# Tuning a Minibinder Against an Intradiol Dioxygenase Domain Protein

The target is an intradiol ring-cleavage dioxygenase domain-containing protein from an Acidobacteriota bacterium, and the binder is a helical protein of 69 residues.

Target sequence: MMTRIAFLALLLIPTLTYASPSRMKIAADNEPGQRIVITGHVFGVDGKPRSLVMYAYHTDAQGLYNRDAKGVARLHGTLVSGADGFYEIDTIKPAPYPNRNIPAHIHVHLRWDGKDQEEEIRFEGKGASICHLIENRCTVDFRLRRN

Starting binder: MSKEKIATAVAKNLIASDKKKGYKPPPKKDVEKLVKIVLKQLNKGNDAKLFFSPPEEFKKIMEKYKKKK

This is the structural model for those sequences.
Amino acid sequence: MMTRIAFLALLLIPTLTYASPSRMKIAADNEPGQRIVITGHVFGVDGKPRSLVMYAYHTDAQGLYNRDAKGVARLHGTLVSGADGFYEIDTIKPAPYPNRNIPAHIHVHLRWDGKDQEEEIRFEGKGASICHLIENRCTVDFRLRRN
Amino acid sequence: MSKEKIATAVAKNLIASDKKKGYKPPPKKDVEKLVKIVLKQLNKGNDAKLFFSPPEEFKKIMEKYKKKK
């Protein structure tokens, strides 16, 4: 009676973690609030993907910016979108301002060639910049405007 | 690293803004200094300040390339 001996080879796939300039973590892992990931692509006026500087900032889970002495919101970050236009923001869902009828939002600045385009990611309503969260993830694309 | 690429893109955008104001493009050696200045500010968390009011150190280097008239 021949017994087959099967060796289970455990394949260890090394995990390579690279810092990416197209990804940013605005809120540290211990920041109170609902963790979310926003991804998307940036396109030029011609519809082609663009690599550019993105600066974003938003309120904390209590709707406060907690600005420092220089006026900088505590929850902020800077990235450079990829050659394919890709970007990722890892943060918390900001709360609306207390005592105001203004929906929760993220301020976004798109910067290229010495220009600045202001955008706003919202979490409700209609329009191109609406983050519709599904399992704490959404996709928001940006298109550069003619100047 | 990731911050070095960001600093390069930010510095180039600030130079592009000055070019629109009539500055000559700085040579590579000074671009490298400008990138280091931006990187130092990013490491301090001074992102917003960079976009609206470049550091004095940055402006001093760019003064060399300001066109007269």

The site consists of strands and their neighbouring loops. Binder helix 1 runs from target A19, S20 and P21, across T78, V80 and V53, to the turn around D113. Binder helix 3 lies against target V53, Y55, V72, H76, T78 and R111.

Every structure here is computed, and every verdict on binding comes from a predicted interface rather than a measurement. Each mutant is made from, and compared with, the baseline, meaning the best design so far.

## 1. D47W and F52E

In binder helix 3, D47 touches target Y55 and H76 and hydrogen-bonds to T78, while binder F52 grazes target H109 and R111. With both changed, predicted binding is far weaker.

The mutant has no reliable placement on the target. Losing the aspartate's hydrogen bond may matter, but the two changes cannot be separated.

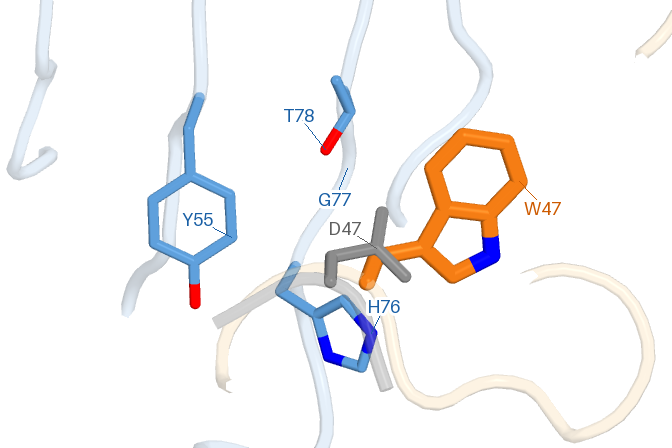
D47W beside target Y55, H76, G77 and T78, with the old side chain gray, the new one orange and target residues blue. Throughout, dashed lines are the polar contacts of just the one model drawn; the text goes by what most predictions agree on, which may be fewer bonds.

## 2. I6M, A16K and F52Y

In helix 1, I6 rests on target P21, T78, L79 and V80, and A16 meets target D113. Binder F52 lies at the interface's edge. This mutant ranks far lower.

Its bound position is uncertain, so no contacts reveal which change is responsible.

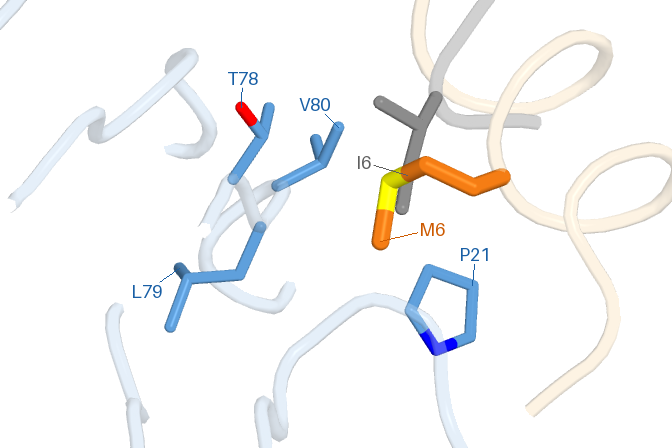
I6M with target P21, T78, L79 and V80.

## 3. I6F

Binder I6, seated between target P21 and the strand carrying V80, becomes phenylalanine. Computed binding goes down sharply.

No dependable complex emerges. Both side chains are hydrophobic, so shape is the likely problem: a broad, rigid ring may not fit where isoleucine does.

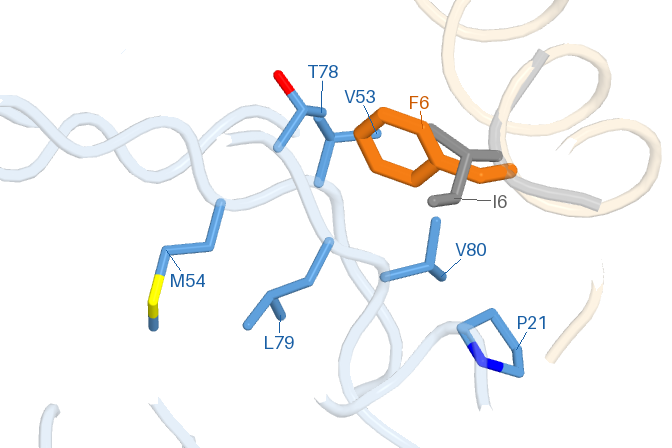
I6F laid onto the baseline's pose, with target P21, V53, M54, T78, L79 and V80.

## 4. I6V, G45Y and A48G

These changes shorten binder I6 near target V80, enlarge loop residue G45, which skims target H76, and remove the methyl group that A48 sets against target Y55 and V72. The mutant is predicted to bind far more weakly.

Its placement is unresolved. Lost packing could contribute, as could adding or removing glycine, which alters backbone flexibility.

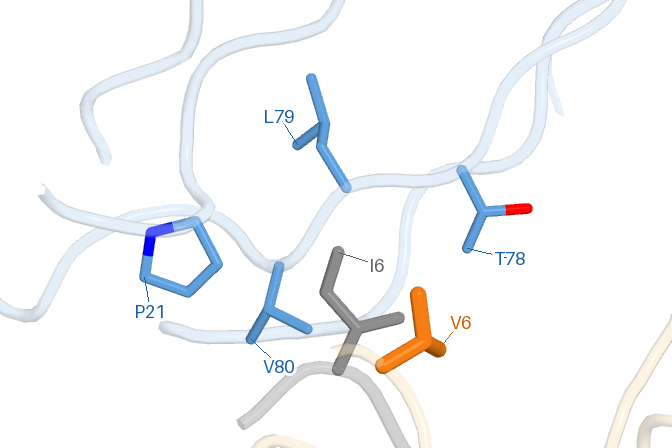
I6V with target P21, T78, L79 and V80.

## 5. S17Q, A48D and F51R

Binder S17 brushes target G114, A48 touches target Y55 and V72, and F51 covers target V53, Y55, T78 and R111. Replacing all three makes predicted binding much weaker.

There is no trustworthy arrangement to inspect. Plausibly, the new charges are costly to bury, and target R111 repels the incoming arginine.

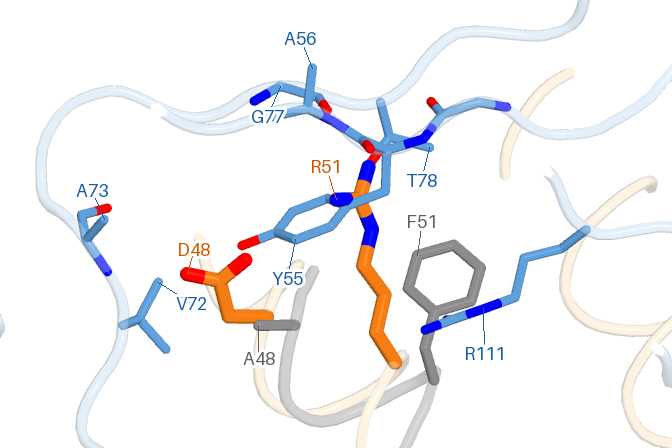
F51R and A48D laid onto the baseline's pose, with target residues including Y55, V72, T78 and R111.

## 6. A48V

Binder A48, facing target Y55 and V72, gains two methyl groups. The mutant ranks far lower.

It finds no convincing position on the target. Helix 3 probably approaches too closely here to accommodate a branched side chain, and valine is also less suited to helices than alanine.

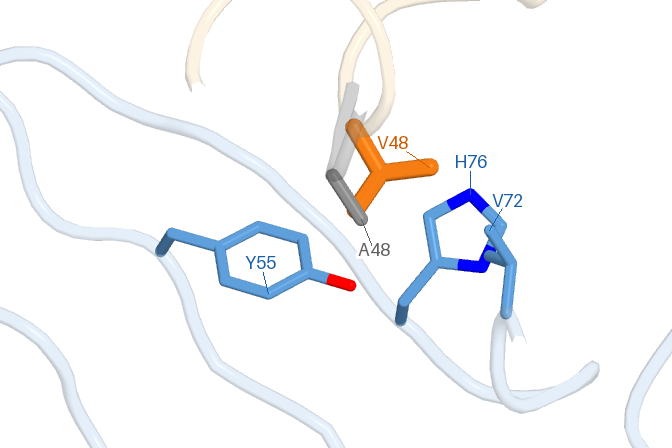
A48V with target Y55, V72 and H76.

## 7. S2V

At the start of helix 1, S2 touches target A19 and hydrogen-bonds to the backbone of target S20. With valine there, computed binding goes up, and S2V joins the baseline.

V2 gives up the hydrogen bond but lies against target A19, S20 and P21, while binder S17 settles onto target G114. This alanine- and proline-bearing loop seems to favor a nonpolar partner.

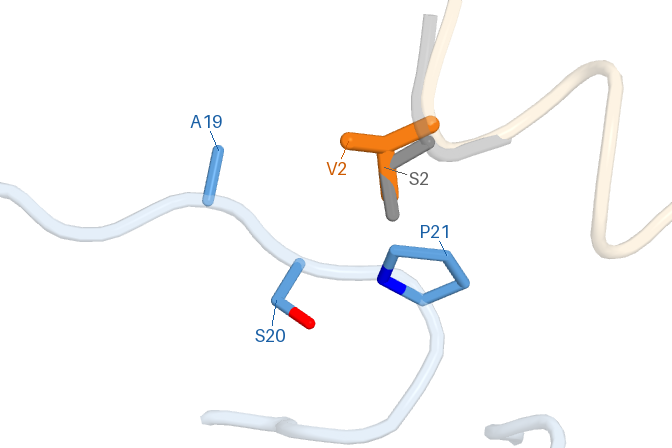
S2V with target A19, S20 and P21.

## 8. N46E, D47K and F51W

Binder loop residue N46 just reaches target K70, D47 hydrogen-bonds to target T78 beside Y55 and H76, and F51 now touches target V53 and R111. Predicted binding is far weaker after these changes.

E46 forms a salt bridge with target K70, and W51 meets target R111 and D116. However, K47 retains only target H76, and binder S17 and G45 lose their contacts. The new salt bridge evidently cannot offset the combined losses.

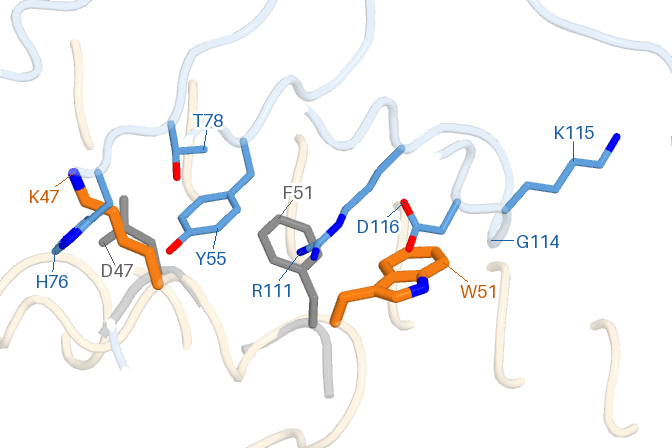
F51W and D47K with target residues including Y55, H76, T78, R111 and D116.

## 9. F51I

Isoleucine replaces the binder ring that contacts target V53 and R111. The mutant ranks about the same, and the baseline keeps F51.

I51 touches target Y55 and R111 and hydrogen-bonds to the latter through its backbone, while binder F52 gains target H109. Against this, binder K49 approaches the like-charged target K70, G45 loses its hydrogen bond to target H76, and D47 leaves target Y55. Gains and losses appear to cancel.

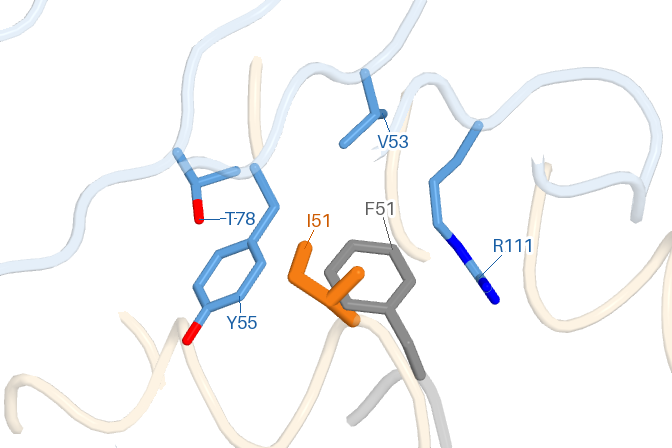
F51I with target V53, Y55, T78 and R111.

## 10. I6V, K20M and K49F

Binder I6 touches target P21, T78 and V80. K20 hydrogen-bonds to the backbone of target D113 and lies against target K115, and K49 grazes target K70. The mutant is predicted to bind more weakly.

V6 no longer reaches target T78, and neither M20 nor F49 makes lasting contact. Binder N13 also loses its contact with target W112 and its hydrogen bonds to D113 and G114. Helix 1 seems to loosen, though no single change can be blamed.

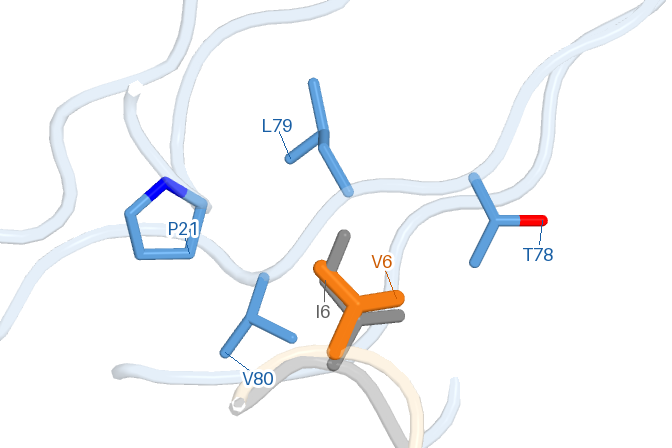
I6V beside target P21, T78, L79 and V80.

## 11. D47K

This change alone reverses the charge of binder D47, which touches target Y55 and H76 and hydrogen-bonds to T78. Computed binding goes down steeply.

As in mutant 8, K47 touches only target H76, and binder S17 and G45 lose their contacts, so D47K could account for that earlier result. A likely reason is that lysine's side chain cannot accept a hydrogen bond as aspartate's does.

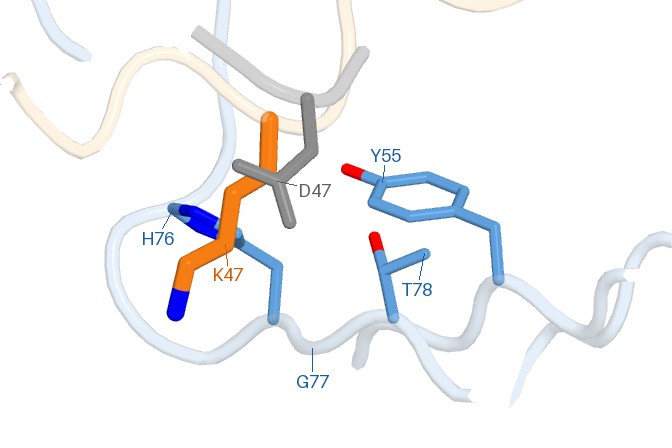
D47K with target Y55, H76, G77 and T78.

## 12. I6M, A16K and F51Y

Binder I6 contacts target P21, T78 and V80, A16 meets target D113, and F51 lies on target V53 and R111. The mutant ranks far below the baseline.

Its docking is too uncertain to interpret. It shares I6M and A16K with mutant 2, which casts suspicion on that pair and leaves the tyrosine's effect unknown.

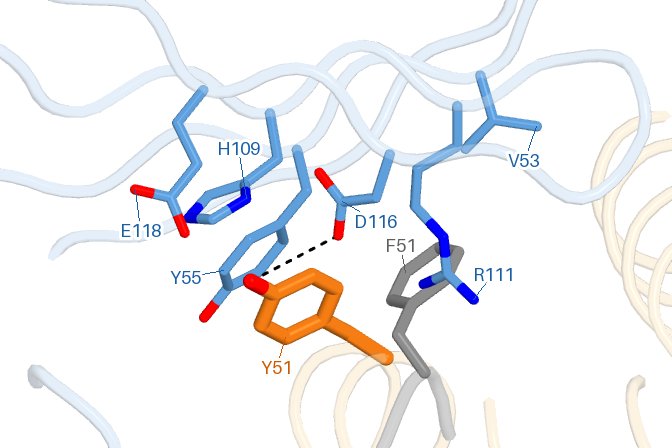
F51Y with target V53, Y55, H109, R111, D116 and E118.

## 13. D47L

Binder D47, hydrogen-bonded to target T78 beside Y55 and H76, becomes leucine, which is similar in shape but nonpolar. Predicted binding is much weaker.

The binder shifts and L47 makes no stable contact. Even distant V2 and S17 lose target A19 and G114, respectively. Together with D47K, this suggests that the aspartate's polar interactions help position the whole binder.

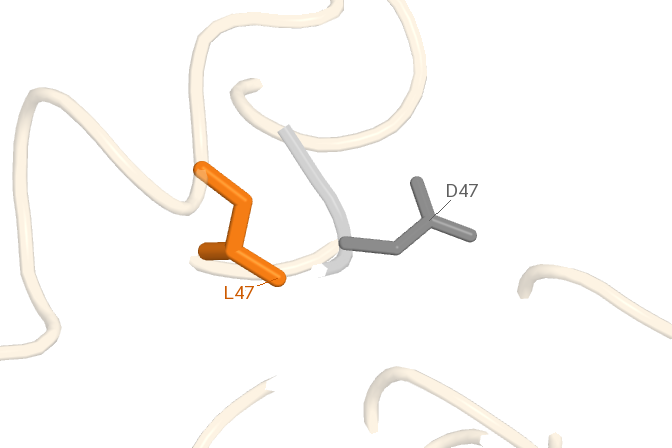
D47L, with the old binder laid onto the new pose and no target residue near enough to draw.

## 14. N13Y and K20N

In helix 1, N13 touches target R111 and W112 and hydrogen-bonds to the backbone of W112, D113 and G114. Binder K20 bonds to the backbone of target D113, close to K115. The mutant is predicted to bind more tightly, and both changes enter the baseline.

Y13 spreads over target R111, W112, G114 and K115 and hydrogen-bonds to the K115 backbone. N20 keeps the bond to target D113 without placing a positive charge near K115. Binder D47 gains hydrogen bonds to target H76 and the T78 backbone, although it leaves Y55 and binder G45 loses its bond. Broader packing and reduced repulsion may both contribute.

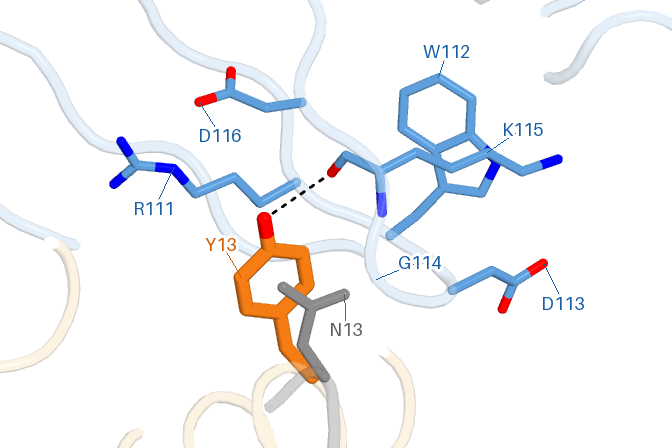
N13Y with target R111 through D116.

## 15. K5V, V10I and V38A

Binder K5 touches target P21, V10 touches target V53, and V38, in helix 2, has no persistent target contact. Computed binding goes up, so all three changes are carried forward.

V5 stays on target P21, I10 reaches target T78, and binder D47 loses its bond to the T78 backbone. A better nonpolar fit along helix 1 is plausible, but the contacts do not clearly explain the gain.

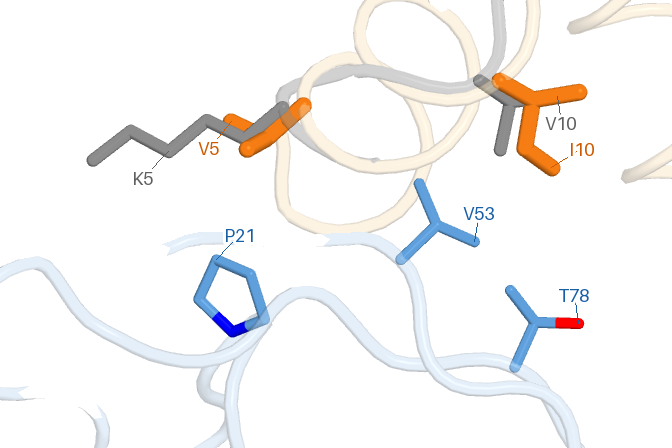
K5V and V10I with target P21, V53 and T78.

## 16. F51L

Binder F51, now against target V53, Y55 and R111, becomes leucine. This mutant ranks higher and becomes the baseline.

L51 touches target Y55 and hydrogen-bonds through its backbone to R111. Binder I10 gains target V53, and F52 gains target Y55 and H109. The smaller side chain may let its neighbours settle closer. Isoleucine brought no net gain on an earlier baseline, so leucine's shape, its preference for helices or the intervening changes probably matter too.

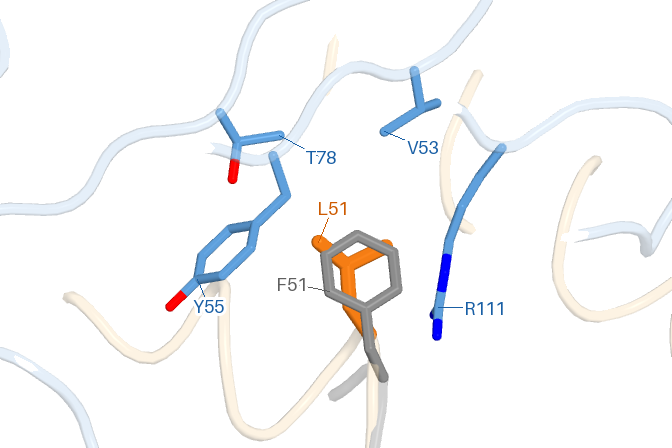
F51L with target V53, Y55, T78 and R111.

## What the target wants from a binder

The best design is mutant 16, carrying S2V, K5V, V10I, N13Y, K20N, V38A and F51L. Its predicted binding is far stronger than the starting binder's, and its interface is modelled with confidence.

Final binder: MVKEVIATAIAKYLIASDKNKGYKPPPKKDVEKLVKIALKQLNKGNDAKLLFSPPEEFKKIMEKYKKKK

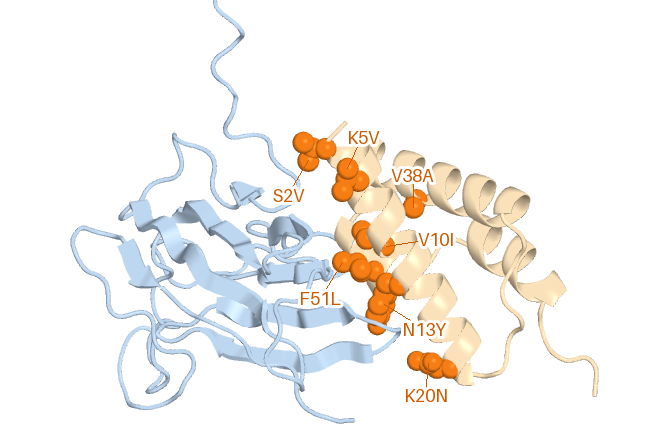
The final complex, with the target pale blue, the binder pale orange and side chains that differ from the start as orange spheres.

Along binder helix 1, the predictions favor compact nonpolar side chains: V2 and V5 at the target's P21 loop, I6 and A9 on target V80, and I10 on target V53. Phenylalanine at position 6 is strongly disfavored, while methionine and valine appear there only alongside other changes, always in lower-ranking mutants. At the target's R111–K115 turn, the favored pairing is tyrosine at 13 and neutral asparagine at 20, both hydrogen-bonded to backbone.

On helix 3, the predictions favor aspartate at 47 for hydrogen bonds to target H76 and T78, alanine at 48 against target Y55 and V72, and leucine at 51, with F52 resting on target Y55, H109 and R111. They argue against a positive or nonpolar residue at 47, extra bulk at 48 and, less certainly, charges at 48 and 51.